Q: What surface does the binder cover on this target, an SMI1/KNR4 family protein from Pseudomonadota?

A: A patch of strands, loops and flanking helices, rich in acidic side chains and exposed glycine backbone. Every structure and binding effect here is computed rather than measured.

Q: The target reads: MLALQAPAAIAQRLWPGSTWPAVVPGLMPGHGLPTTEIAGDFVLLDHLAAAQETWGRDAPLAMLGQDWWVFACSGTGDAWLLSRDQQQAVAFLDHGAGPDALPQPLGIDAGQWLQLADLMAQLEAAQDQGLDQGQDVVLQALALMEQLTPGLSAHYPYTLA

The starting design, a helical minibinder of 88 residues, reads: GRFTDEDVERLKERVEEALEEGRYEEIALEILRVFEKYRQKRAALSIMSLLFRIARHDDDPEIRERARRAIDMLKDDVKELLKQMKGQ

Backbone model:
Amino acid sequence: MLALQAPAAIAQRLWPGSTWPAVVPGLMPGHGLPTTEIAGDFVLLDHLAAAQETWGRDAPLAMLGQDWWVFACSGTGDAWLLSRDQQQAVAFLDHGAGPDALPQPLGIDAGQWLQLADLMAQLEAAQDQGLDQGQDVVLQALALMEQLTPGLSAHYPYTLA
Amino acid sequence: GRFTDEDVERLKERVEEALEEGRYEEIALEILRVFEKYRQKRAALSIMSLLFRIARHDDDPEIRERARRAIDMLKDDVKELLKQMKGQ
Repeated sequence: MLALQAPAAIAQRLWPGSTWPAVVPGLMPGHGLPTTEIAGDFVLLDHLAAAQETWGRDAPLAMLGQDWWVFACSGTGDAWLLSRDQQQAVAFLDHGAGPDALPQPLGIDAGQWLQLADLMAQLEAAQDQGLDQGQDVVLQALALMEQLTPGLSAHYPYTLA
Repeated sequence: GRFTDEDVERLKERVEEALEEGRYEEIALEILRVFEKYRQKRAALSIMSLLFRIARHDDDPEIRERARRAIDMLKDDVKELLKQMKGQ
């Protein structure tokens, strides 16, 4: 069955021996987390890749780097944004939404983003095993998104099934 | 899944090799065949994520362009196949 895991437990599993930071700092000196495919739509970027996505030639918005940085990407090239202040707010940016698109806040912080990424990895594993796809696992995932923050399941950018 | 994590890593290596050698059409077709045969969302997204990262970040502009062309060949077909996988 699906379950939310604590961010520190997820981080220890994915990056053994690393200290889970209060901020997911693709752009912060000395953090050292490698690019990591946590789930198909949840790829944490190392700080060089995150800098290239935030300020490089293909950066999605001219003003993006003033308030946000791109700390992760999806399998189809969309961006996960982290606020540059200490709130660690997470937003989503669809790569296909055009040059006038605005970040879409999800109401979660970086730690909750890690929990969401891990939840989606669990869902993907269940679906790939061909275990009962009769929507029980999808309903569990939607309920767990609501546990992270109210309204997350309605604002989540992808179809679960 | 039937297409293992090891298979995904081997395909990623072949993608990198093909793009370096200029064979972007051949590798795009191979990716489509793999996706159609196994129909695994995670594997497909993992391969597409690699292509997007190469297209954006590779040091060689020719390799970036080849990756972009492979994505263009794949993105409409992959979107259609993902719709067919709806209901997982």

Each mutant alters the parent, the best binder so far. Take H to Y at position 57, where histidine lies against target Q52 and hydrogen-bonds to E53. Is that a predicted gain, a loss, or neutral?

A: A large predicted loss, with no reliable bound arrangement. Tyrosine may be too long to keep that hydrogen bond.

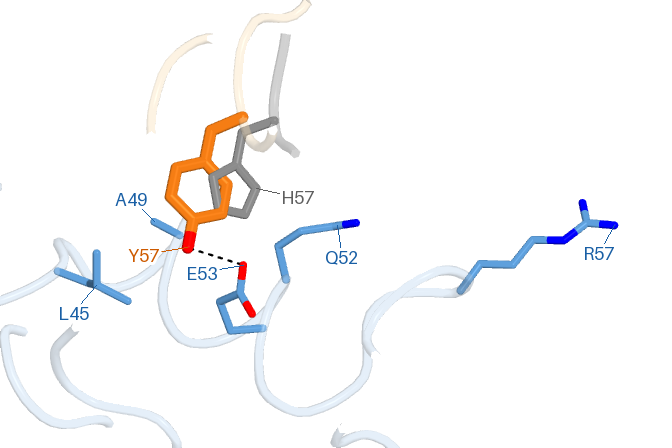
H to Y at position 57, old side chain gray and new orange, with target residues including Q52 and E53 in blue. Throughout, dashed lines are the polar contacts of just the one model drawn; the discussion ignores those that don't recur across predictions.

Q: M85 has no steady contact with the target. Is modelled binding up, down, or flat after M to K at position 85?

A: Up, and this becomes the parent. Lysine forms salt bridges with target D78 and D94 and rests on Y158, while binder Q84 and K86 gain hydrogen bonds. Pairing with those acids probably anchors the binder's tail.

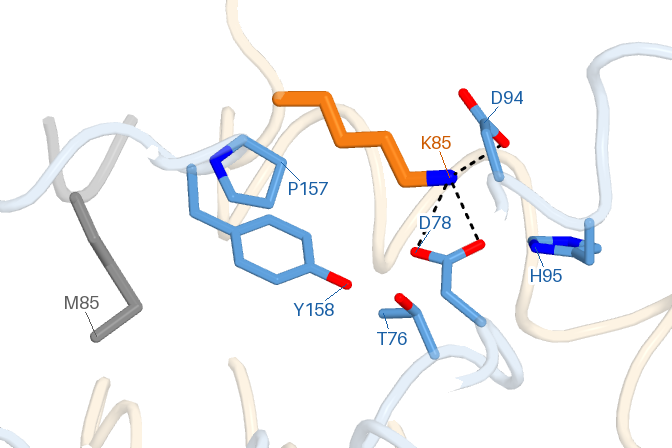
M to K at position 85 near target D78, D94 and Y158, with the old binder laid onto the new pose.

Q: How do A to N at position 55 and R to Y at position 56 together compare with the parent? Alanine grazes target D58; arginine pairs with target E53 and hydrogen-bonds to R57 and G77.

A: The mutant is predicted to underperform badly. No convincing complex forms, and this pair alone cannot show which replacement is responsible.

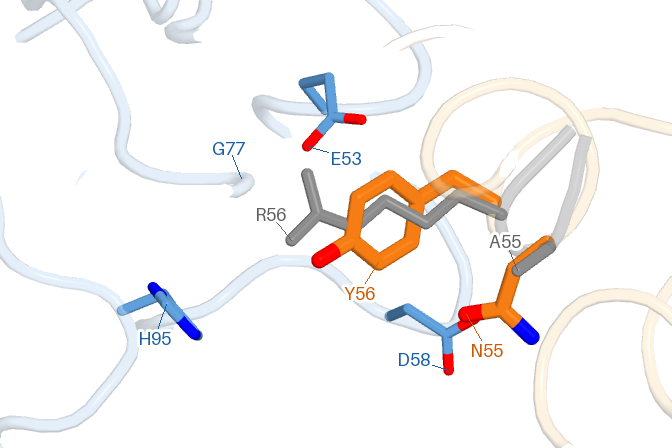
A to N at position 55 and R to Y at position 56, laid onto the earlier pose near target E53, D58 and G77.

Q: Binder R42 bridges target E37 and E124 and leans on A39. Would you label R to Y at position 42 a gain, a loss, or neutral?

A: A large computed loss, leaving the binder's placement uncertain. An uncharged ring presumably cannot hold those acids as arginine does.

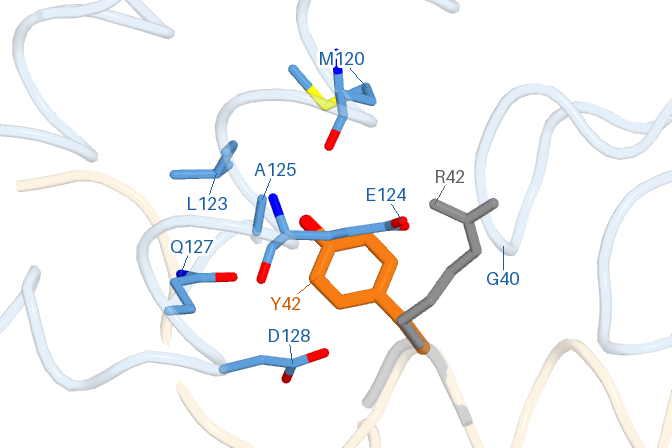
R to Y at position 42, laid onto the earlier pose near target G40, E124 and D128.

Q: Back to the arginine that pairs with target E53. Is expected binding up, down, or flat after R to N at position 56 alone?

A: Far down, with no dependable pose. Both replacements tried here remove the positive charge, suggesting that the salt bridge matters.

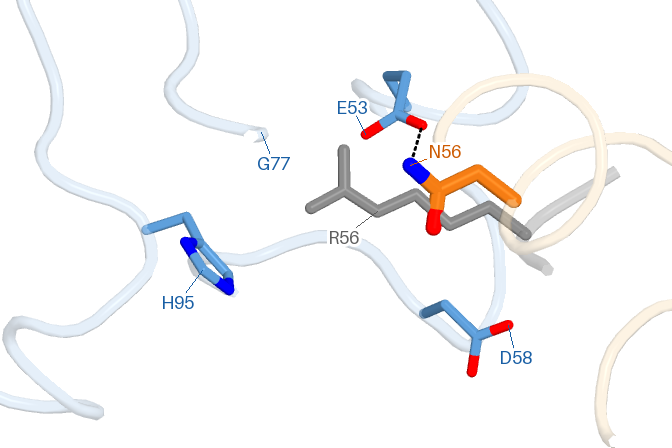
R to N at position 56 near target E53 and G77.

Q: Binder S46 hydrogen-bonds to target E37. How does S to R at position 46 compare?

A: It is predicted to match the parent, which stays. Arginine makes a salt bridge with E37, but binder E9 now sits near that acid and R42 loses contact with target A39. These effects may cancel.

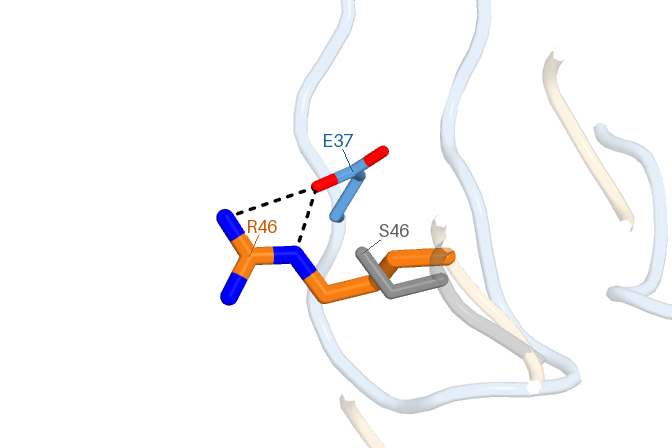
S to R at position 46 beside target E37.

Q: Binder Q84 hydrogen-bonds through its backbone to target T159. Gain, loss, or neutral for Q to E at position 84?

A: Neutral in the prediction, so it is not kept. The same bonds persist, as backbone bonds need no particular side chain.

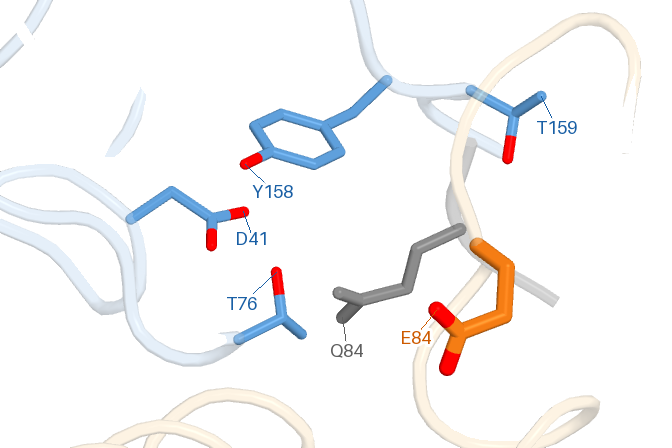
Q to E at position 84 near target Y158 and T159.

Q: Binder K83 also bonds to target T159 through its backbone. Is computed binding up, down, or flat after K to P at position 83?

A: Up, giving a new parent. Proline trades that bond for packing against target Y158, and binder K41 gains a hydrogen bond to the backbone of target A161. The ring may also stiffen the tail in a useful shape.

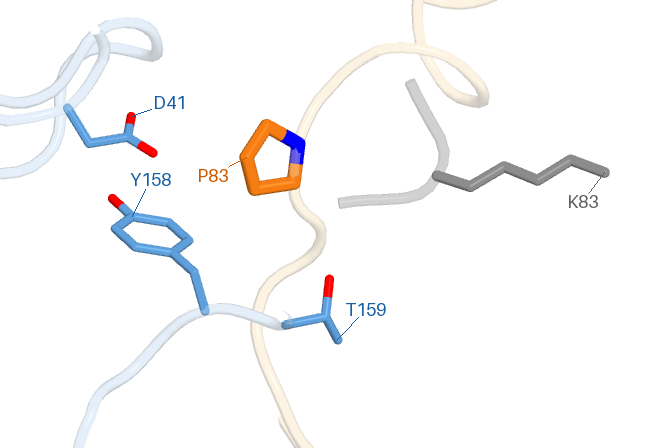
K to P at position 83 near target Y158 and T159, with the old binder laid onto the new pose.

Q: Evaluate Q to K at position 84, where the backbone still holds target T159.

A: It probably matches the parent in predicted binding and is set aside. The T159 bonds remain, though binder K86 loses one to target A154. With either charge tolerated, this side chain seems to matter little.

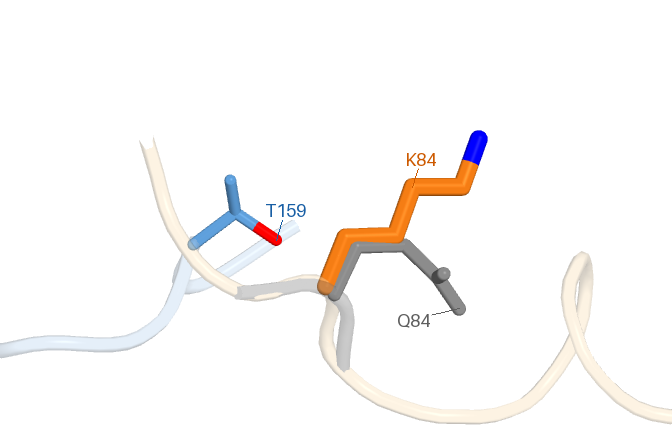
Q to K at position 84 beside target T159.

Q: Binder S46 hydrogen-bonds to target E37, and binder R53 forms a salt bridge with it. How would you label S to R at position 46 plus R to Q at position 53?

A: A predicted loss. R46 pairs with target E37, with the same side effects as before, while glutamine only brushes target V43. Since R46 alone is neutral in an earlier parent, losing R53 is the likelier cause.

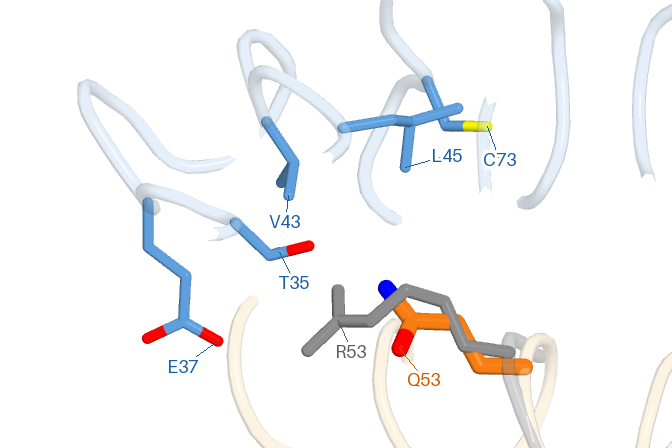
R to Q at position 53 near target E37 and V43.

Q: Binder Q40 rests on target D128, and binder F52 on target T76 and G77. Up, down, or flat after Q to K at position 40 with F to H at position 52?

A: Predicted binding is down. Both keep their partners, and histidine adds a hydrogen bond to the T76 backbone, but binder K41 loses its bond to target A161. A smaller, more polar ring may pack less well, though neither replacement is isolated.

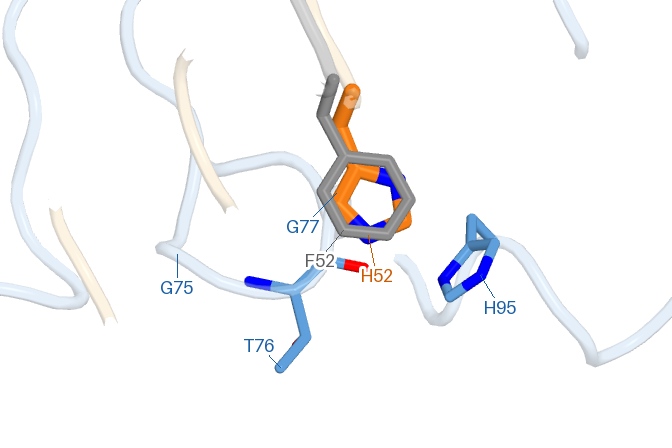
F to H at position 52 near target T76 and G77.

Q: Evaluate L to Q at position 45 with K to Y at position 85. Leucine covers target G40, D41 and G75; lysine holds target D78, D94 and Y158.

A: It is expected to fall far below the parent, and no trustworthy pose emerges. Losing the nonpolar cover, the salt bridges or both could explain that.

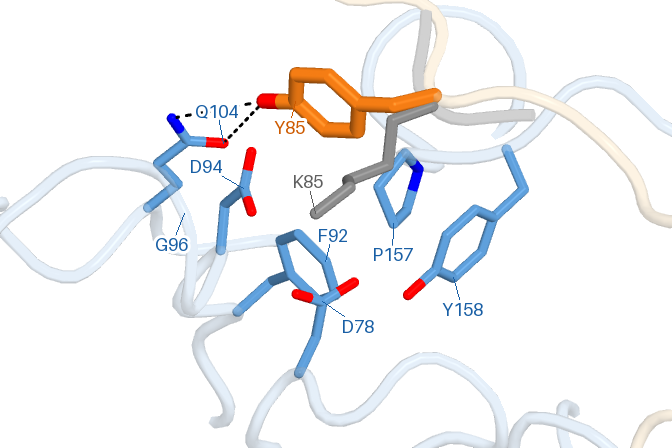
K to Y at position 85 near target D78, D94 and Y158.

Q: Binder K75 makes no lasting target contact. Gain, loss, or neutral for K to Y at position 75?

A: Neutral as modelled, so the parent stands. Tyrosine skims target T76, probably too lightly to help, while binder K41 and R56 lose hydrogen bonds to the target's backbone.

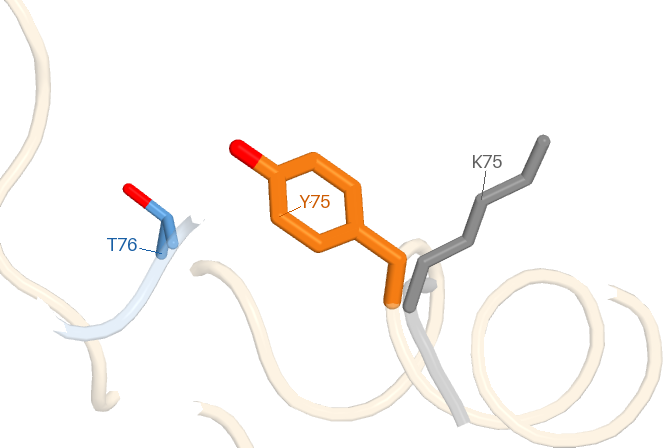
K to Y at position 75 beside target T76.

Q: Binder M48 just reaches target G75, and binder R64 lies against the like-charged target R57. Up, down, or flat after M to L at position 48 with R to Y at position 64?

A: Computed binding is far down, with no credible placement. Removing a repulsion might be expected to help, so the contacts do not explain this, and either replacement could be responsible.

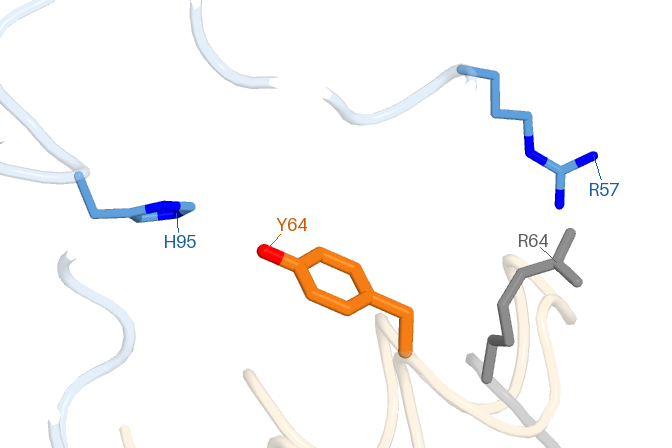
R to Y at position 64 near target R57 and H95.

Q: Evaluate E to R at position 9 with S to F at position 49. Glutamate has no steady target partner; serine touches target G75 and shares a backbone hydrogen bond with it.

A: It is predicted to outperform the parent by far, and both replacements carry forward. Phenylalanine keeps the G75 contacts and reaches target V43 and L45. Binder R53 gains contacts with target A49, Q52 and E53, although binder H57 and K86 give up some hydrogen bonding. Burying that hydrophobic patch is the likeliest reason, but R9, still without a steady contact, could help through its charge.

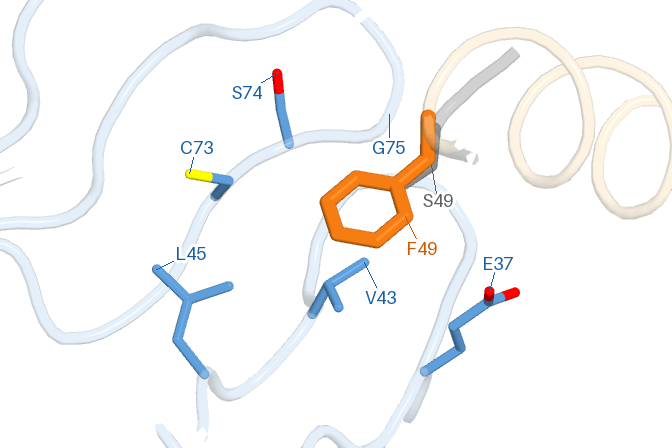
S to F at position 49 near target V43, L45 and G75.

Q: Binder Q40 sits against target D128. Up, down, or flat after Q to Y at position 40?

A: Modelled binding is down. Tyrosine still touches D128, but the backbone of binder R42 loses its hydrogen bond to that acid, perhaps displaced by the bulky ring.

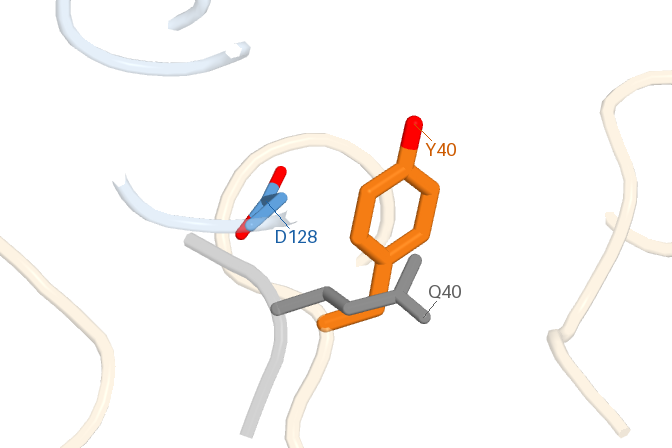
Q to Y at position 40 beside target D128.

Q: Which design comes out best overall?

A: The one carrying E to R at position 9, S to F at position 49, K to P at position 83 and M to K at position 85. It is predicted to bind far better than the start, with a confidently modelled interface.

Its sequence is: GRFTDEDVRRLKERVEEALEEGRYEEIALEILRVFEKYRQKRAALSIMFLLFRIARHDDDPEIRERARRAIDMLKDDVKELLPQKKGQ

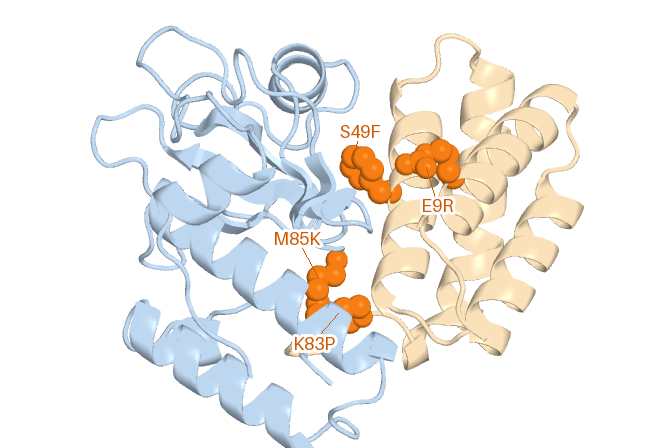
The whole final complex, target pale blue and binder pale orange, with side chains that differ from the start as orange spheres.

Q: What does this target want from a binder?

A: The predictions favor positive side chains facing its acids: binder R42 at target E124, R53 and R56 at target E53, and K85 at target D78 and D94. Binder H57 adds a compact hydrogen-bonding ring at target E53.

They also favor designs with nonpolar side chains between those charges: binder F49 on target V43 and L45, flanked by binder L45 and F52 over the glycine-bearing loops, though each of these is changed only alongside another position. In the tail, binder P83 suits target Y158, while position 84 works through its backbone and accepts either charge.

The changes to avoid are neutral replacements for the salt-bridging residues, tyrosine at position 40 or 57, and the paired changes at positions 48 and 64. More polar residues at 45 and 52 are suspect too. An extra salt bridge, as at position 46, need not improve predicted binding.